The target is S-adenosylmethionine decarboxylase, shown here with what may be only part of its sequence: MKNIAPEIFRQRLMVEGFYTITVTREKLDTYLRELAQHLELKIYGDPIIFSPASGMGKEENQGFDAFVPLIDSGISAYVWSAHKFFSIVIYTCKGFDEGKAIAYTKDFFKTTVDVEMMSF

The starting design is an 86-residue minibinder: GEREYTEAEAERVQDEYYEQNPDYAEELAKLSLEIQYALISHKINADEAWLASGRTSDPGGNSPEAIRREIEALRAIAALIRRKMQ

Predicted starting complex, target first:
Amino acid sequence: MKNIAPEIFRQRLMVEGFYTITVTREKLDTYLRELAQHLELKIYGDPIIFSPASGMGKEENQGFDAFVPLIDSGISAYVWSAHKFFSIVIYTCKGFDEGKAIAYTKDFFKTTVDVEMMSF
Amino acid sequence: GEREYTEAEAERVQDEYYEQNPDYAEELAKLSLEIQYALISHKINADEAWLASGRTSDPGGNSPEAIRREIEALRAIAALIRRKMQ
Repeated sequence: MKNIAPEIFRQRLMVEGFYTITVTREKLDTYLRELAQHLELKIYGDPIIFSPASGMGKEENQGFDAFVPLIDSGISAYVWSAHKFFSIVIYTCKGFDEGKAIAYTKDFFKTTVDVEMMSF
Repeated sequence: GEREYTEAEAERVQDEYYEQNPDYAEELAKLSLEIQYALISHKINADEAWLASGRTSDPGGNSPEAIRREIEALRAIAALIRRKMQ
């Protein structure tokens, strides 16, 4: 992807992995709030968490689609419960420590296999 | 080139998207317009990250074509929300 506006600061990080804990709405709410706090990013509104009841008729599609609005951007998190797979995207116009984001995410989800990450 | 949707076209796109994603329709309607716009915008950002990753599939059964279609629909929805915020 070409950076067509290099003078405008943007930082974007995708982190994906497999969790070993039981993920609930409450845990995702906590994750998003605490991640933002650890990165010194201020929350603009409460986390919003969707869990589709039908999963389009497939139980393996059960999970969560979560978002927390930040004053300077947002954090999105997707969880596939059958696969114990998470995918988060942090998109900000204010700098954040990617090492902290990765470390906190690994600790929160109690990953035992390394996460995959991409700055984009 | 690429053209913007008319208001009527965007409303049709929104209706079709919500029919296929009723969980979003129900929960979005409860939120302020500012939060709806932020949520839709960041869903677009997550989909763009998916495309930038170069993958062609995932455990949820997504494909690049499906993701691009979703981005297009979400952009139409975001435009409608933005107009209502004015």

The site is a face of target strands, with aromatic F50, F67, Y78 and Y91, charged R12, E16 and D65, and loops at its edges. The binder meets it mainly through helix 3, with helix 2 and two loops alongside. Every structure and binding outcome here is computed, and none is measured. Substitutions are always in the binder, and the starting design is the first lead.

## Mutant 1

Problem: What does Y24L+K43R, in helices 2 and 3, do?

Solution: Predicted binding is essentially unchanged, so the current lead stays. L24 still packs against target F50, and R43 preserves the salt bridge to target D65. Each replacement seems able to do its predecessor's job.

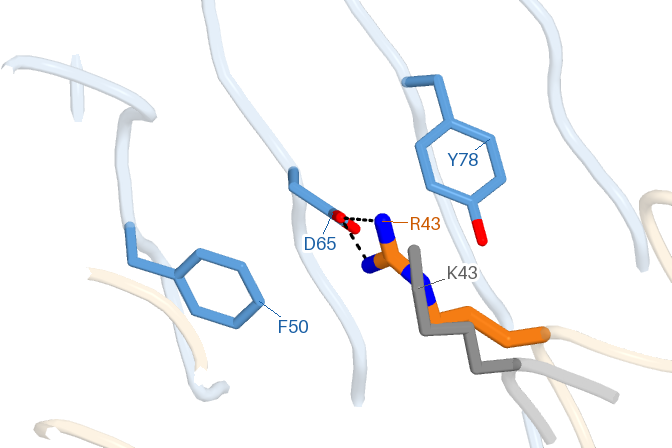
K43R near target F50, D65 and Y78, with the old side chain gray, the new one orange and target residues blue. Here and below, any dashes link polar atoms that lie close in one sampled model; the text follows the consensus of the predictions, so the two can differ.

## Mutant 2

Problem: How does H42N+R55N, in helix 3 and the following loop, fare?

Solution: The predicted effect is negative. H42 rests against target F67 and G74, and R55 pairs with target E16. Asparagine offers neither ring nor charge, which may explain why the mutant has no reliable docked position.

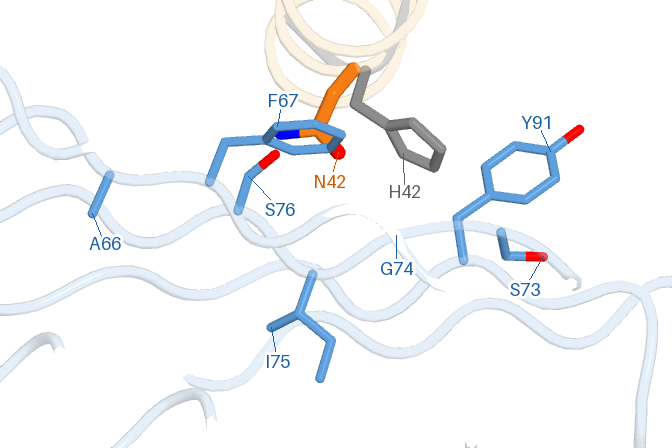
H42N overlaid on the lead's pose, near target F67, G74 and S76.

## Mutant 3

Problem: What follows from L31I+A46F?

Solution: Predicted binding stays about level, and the pair is not kept. Loop residue 31 retains target I48. In helix 3, F46 reaches beyond target Y78 to M14, S87 and V89, so there appears to be room, though extra contact brings no evident gain.

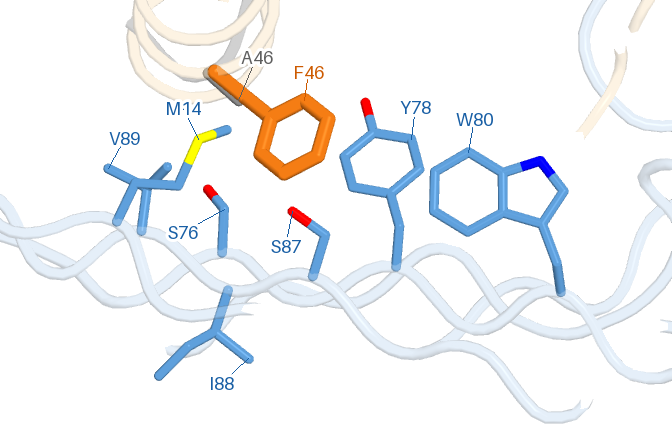
A46F near target M14, Y78, S87 and V89.

## Mutant 4

Problem: How does helix 3 take A38S+H42F+N45S+A46N?

Solution: This is a poorer predicted binder, with no dependable pose. The original residues lie against target F67, G74, Y91 and Y78. Polar groups at 38 and 46 may suit that aromatic surface badly, and F42 lacks histidine's nitrogens, but the causes cannot be separated.

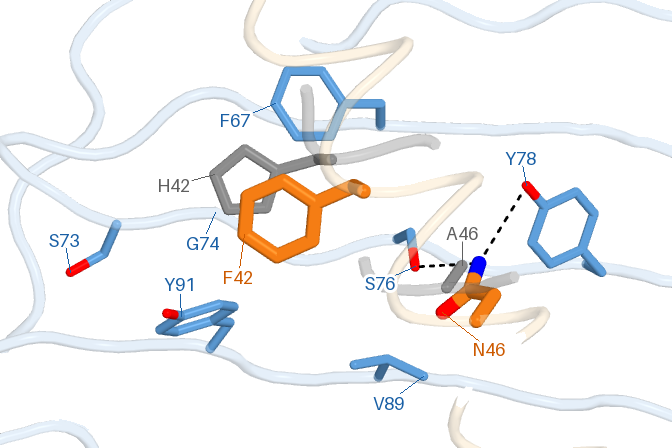
H42F and A46N near target F67, G74 and Y78.

## Mutant 5

Problem: What is the effect of E27Q+A38K+L39R+H42F?

Solution: The set is predicted to weaken binding, and its placement is uncertain. E27 touches target F50, while A38 and H42 meet target F67. L39 sits among target I48, F50 and F67, where arginine's charge is plausibly costly, though it is not tested alone.

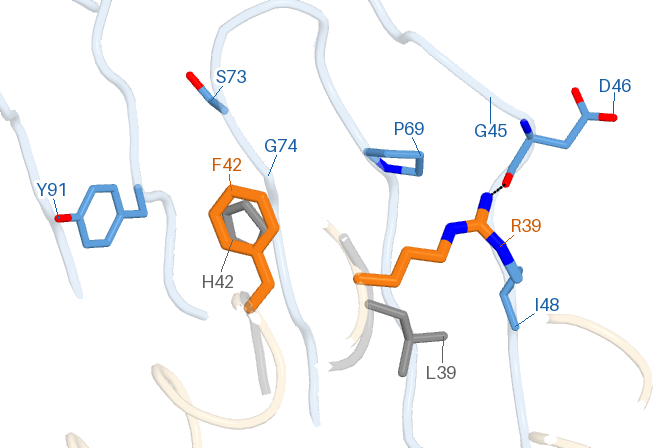
H42F and L39R near target I48, P69, G74 and Y91.

## Mutant 6

Problem: What happens with L39P+A49E, both in helix 3?

Solution: Predicted binding is reduced, and no convincing complex emerges. Proline may distort the helix where L39 meets target I48, F50 and F67. Glutamate puts a charge where A49 touches hydrophobic target F120.

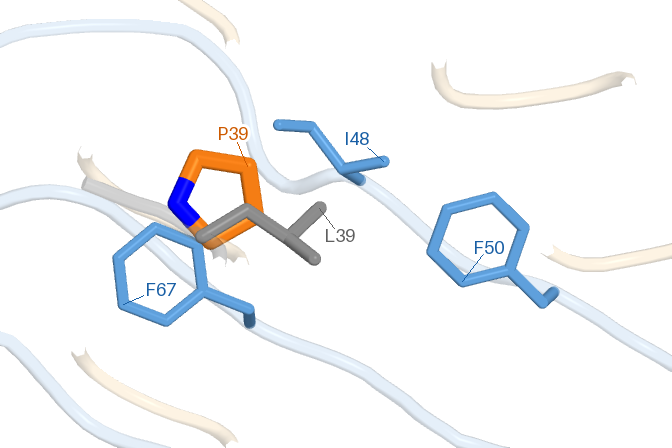
L39P overlaid on the lead's pose, near target I48, F50 and F67.

## Mutant 7

Problem: How does L28F+P59N compare with the current lead?

Solution: It is a poorer predicted binder, without a trustworthy pose. L28 in helix 2 only grazes target F50, and loop residue P59 leans on target H83. These modest contacts explain little, though losing proline could loosen the loop.

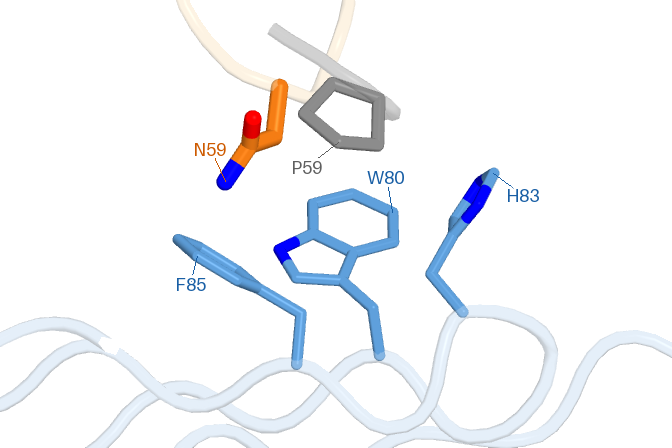
P59N near target W80, H83 and F85.

## Mutant 8

Problem: What does L39F+N45V do in helix 3?

Solution: Predicted binding is improved, and this becomes the current lead. F39 gives up target I48 but keeps F50 and F67. V45 adds target F120 to the existing Y91 contact, and binder H42 gains target V89 and Y91. Both new side chains are nonpolar, which probably suits these aromatic surroundings.

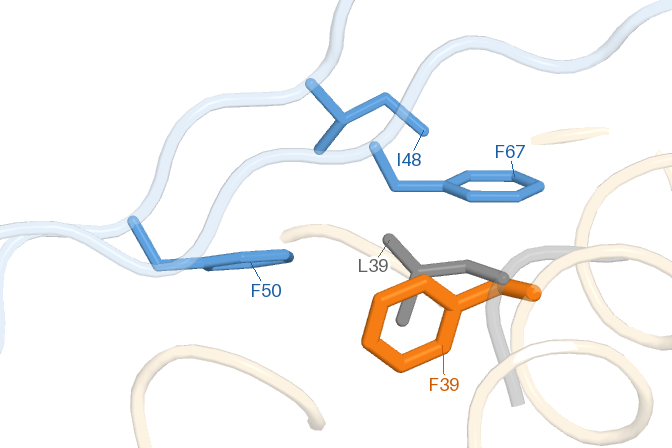
L39F near target I48, F50 and F67.

## Mutant 9

Problem: What comes of H42W+P59H?

Solution: The predicted effect is strongly negative. In the lead, H42 hydrogen-bonds to target S76 and the G74 backbone. W42 loses those bonds and its packing with target I75, S76 and V89, suggesting it is too bulky. H59 trades target F85 for a backbone hydrogen bond to H83.

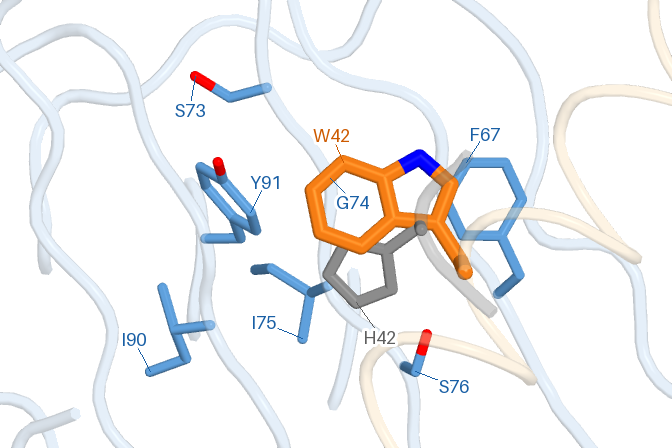
H42W near target F67, G74, S76 and Y91.

## Mutant 10

Problem: How does A38K+A49G, in helix 3, perform?

Solution: It is a much better predicted binder and takes over as the current lead. K38 keeps target F67, adds Y44 and hydrogen-bonds to the backbone of L70 and I71. G49 withdraws from target M14 and F120, perhaps letting the helix settle, since binder H42 now bonds to the target's S76 and V89 backbone. Mutant 5 also carries A38K, so lysine evidently cannot offset every accompanying change.

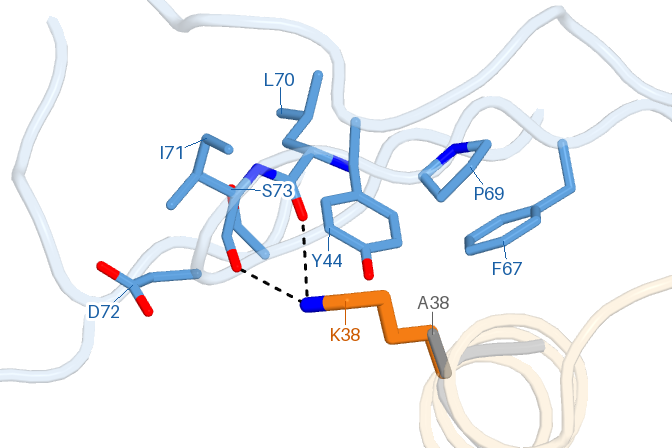
A38K near target Y44, F67, L70 and I71.

## Mutant 11

Problem: What is the result of K38S+V45D?

Solution: Predicted binding is sharply reduced. S38 keeps only target F67, apparently too short to reach the loop backbone. D45 retains target Y91 but loses R12 and F120, so a negative charge near that arginine does not seem to replace valine's packing.

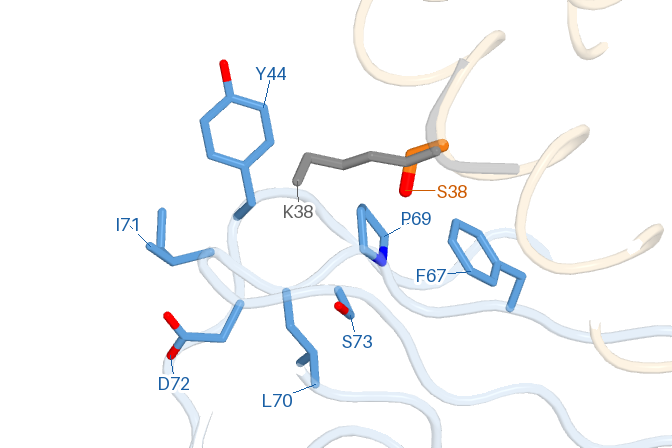
K38S near target Y44, F67, L70 and I71.

## Mutant 12

Problem: What does K38M+K43H+A52I+S53V do to helix 3?

Solution: It is predicted to weaken binding greatly, leaving no credible pose. Methionine cannot make K38's hydrogen bonds, and histidine is unlikely to sustain K43's salt bridge with target D65. Branched residues at 52 and 53 may also crowd target M118.

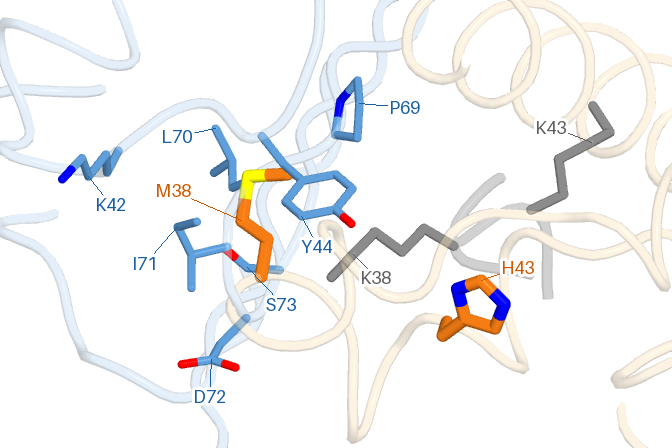
K38M and K43H overlaid on the lead's pose, near target Y44, L70 and I71.

## Mutant 13

Problem: How does V45A+R55E fare?

Solution: This is a far poorer predicted binder. A45 keeps target Y91 but falls short of R12 and F120. In the loop, E55 loses the salt bridge with target E16 and finds no stable partner, as might be expected of like charges.

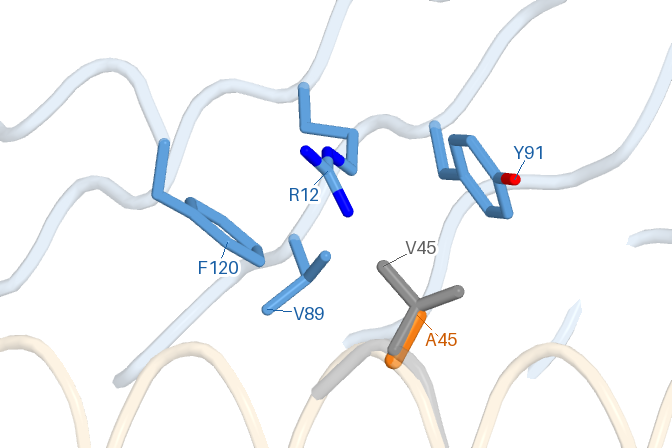
V45A near target R12, Y91 and F120.

## Mutant 14

Problem: What follows from D23P+Y24M+A46V+G60N?

Solution: The predicted effect is positive, making this the current lead. In helix 2, P23 firms up a marginal contact with target F50, while M24 keeps F50 but drops D65. V46 adds target Y78 to V89, and loop residue N60 hydrogen-bonds to target W80, which glycine only brushes. Closer packing and the new bond may share the credit.

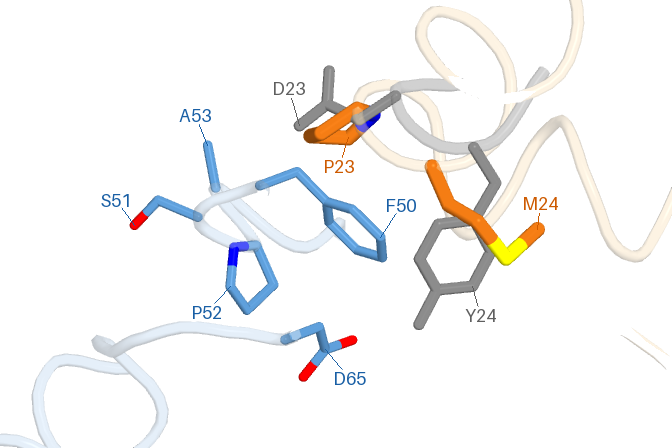
D23P and Y24M near target F50, P52 and D65.

## Mutant 15

Problem: What happens with L31A+I35V+V45A+A52G?

Solution: Predicted binding is greatly reduced. All four side chains shrink, and the binder shifts. A31 nearly leaves target I48, and A45 loses F120 despite gaining a backbone bond to R12. V35 adds target I48 and P69, while G52 remains peripheral. Binder H42 loses its bonds to the target backbone, suggesting that the larger residues help hold the helix in position.

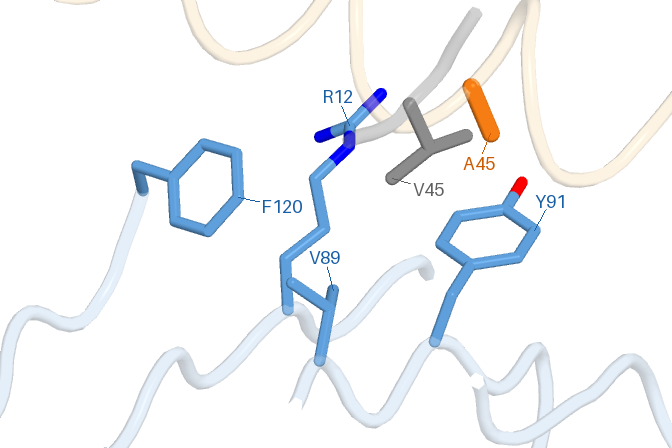
V45A near target R12, V89, Y91 and F120.

## Mutant 16

Problem: What is the effect of D15R+S53M?

Solution: Predicted binding is about the same, and the current lead stands. Position 15, in helix 1, has no lasting target contact either way. M53 adds target M14 and E16 to M118, while binder P23 loses target F50, so the changes may cancel.

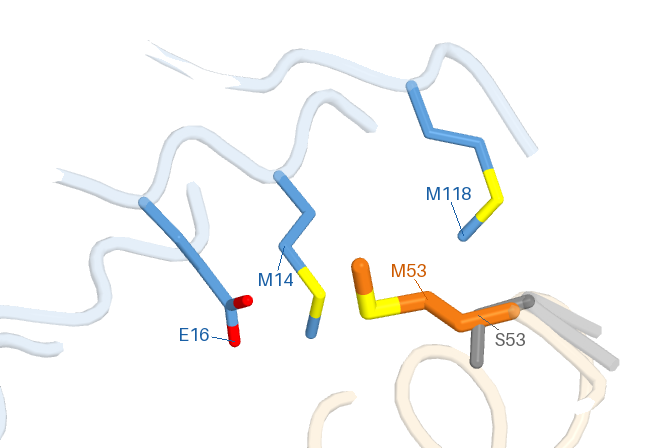
S53M near target M14, E16 and M118.

## Mutant 17

Problem: How does M24F+G49A+W50F+S57G compare?

Solution: The predicted effect is heavily negative. F24 keeps target F50, and loop position 57 stays unengaged. A49 again presses on target M14 and F120, possibly holding the helix away. At binder position 50, phenylalanine keeps target M14 but loses tryptophan's contact with E16.

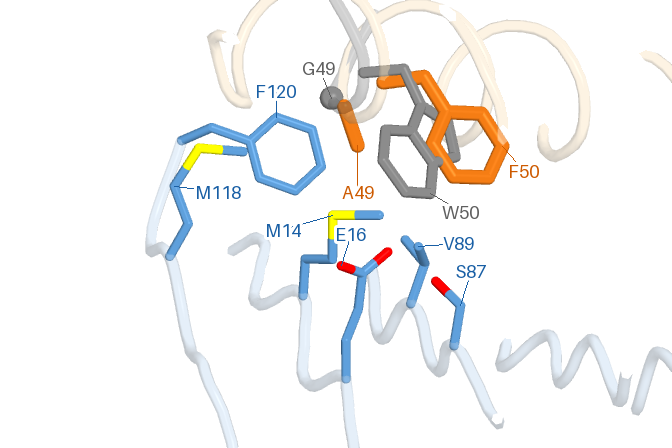
G49A and W50F near target M14, E16 and F120.

## Mutant 18

Problem: What comes of P23E+L31K+V45W+N60Q?

Solution: The set is predicted to weaken binding markedly. E23 trades target F50 for the S51 backbone, Q60 trades W80 for D65, and K31 brings a charge beside target I48. W45 touches the same residues as valine, but its bulk may displace the helix, since binder H42 and K43 both lose hydrogen bonds.

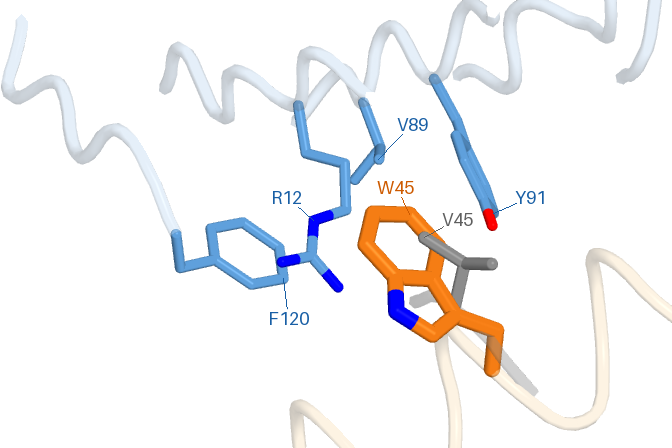
V45W near target R12, Y91 and F120.

## Mutant 19

Problem: How does helix 3 take H42Y+K43Y+V45I+G49K?

Solution: Predicted binding is much reduced, and no reliable pose is found. The substitutions remove H42, with its bonds to target S76 and V89, and K43, bonded to target Y78. They also add bulk at 45 and 49, near target F120, so crowding is a plausible cause.

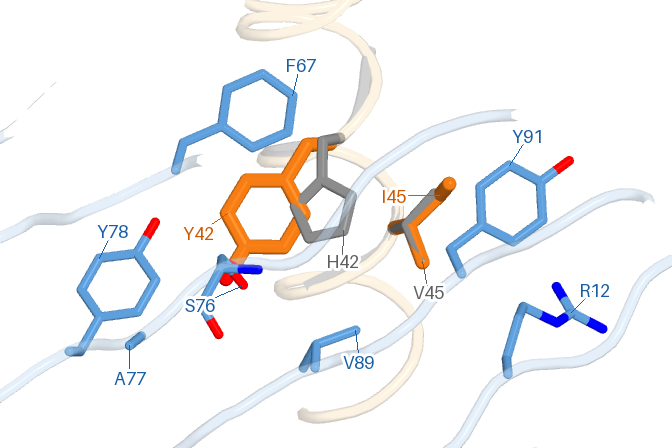
H42Y and V45I overlaid on the lead's pose, near target R12, S76, V89 and Y91.

## What the predictions favor

The best design is mutant 14, which carries L39F+N45V, A38K+A49G and D23P+Y24M+A46V+G60N. It has a confidently modelled interface and is a far better predicted binder than the start.

Its sequence is: GEREYTEAEAERVQDEYYEQNPPMAEELAKLSLEIQYKFISHKIVVDEGWLASGRTSDPNGNSPEAIRREIEALRAIAALIRRKMQ

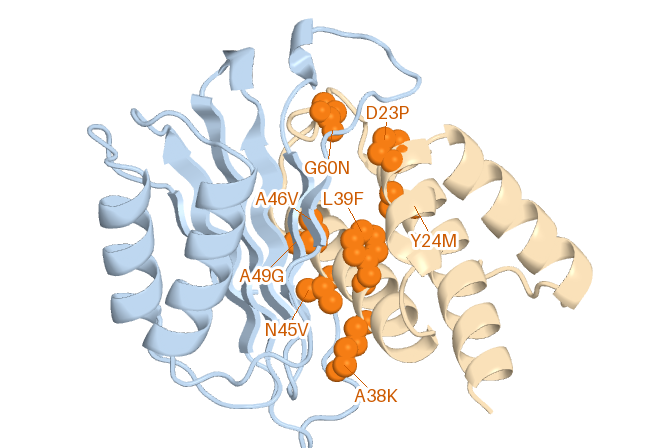
The final complex, with the target pale blue, the binder pale orange and side chains that differ from the start as orange spheres.

Because substitutions come in groups, each position's role is an inference. The predictions favor an interface carried by helix 3, centered on a histidine at 42 that packs on target F67 and hydrogen-bonds to S76 and V89. Lysine at 38 reaches the target's L70 backbone, and phenylalanine at 39 covers target F50 and F67. Valine appears well sized both at 45, against target R12, Y91 and F120, and at 46, against Y78 and V89. Position 49 seems best left as glycine.

Around this core, the models favor nonpolar residues at 23, 24 and 31 for target F50 and I48, tryptophan at 50 and arginine at 55 for target E16, and proline at 59 and asparagine at 60 for target W80. They disfavor replacing H42, putting charge or proline at 39, shortening K38, making V45 smaller, much larger or acidic, enlarging 49, and removing the positive charge at 55. Added contacts alone, as with A46F or S53M, are no guarantee of stronger predicted binding.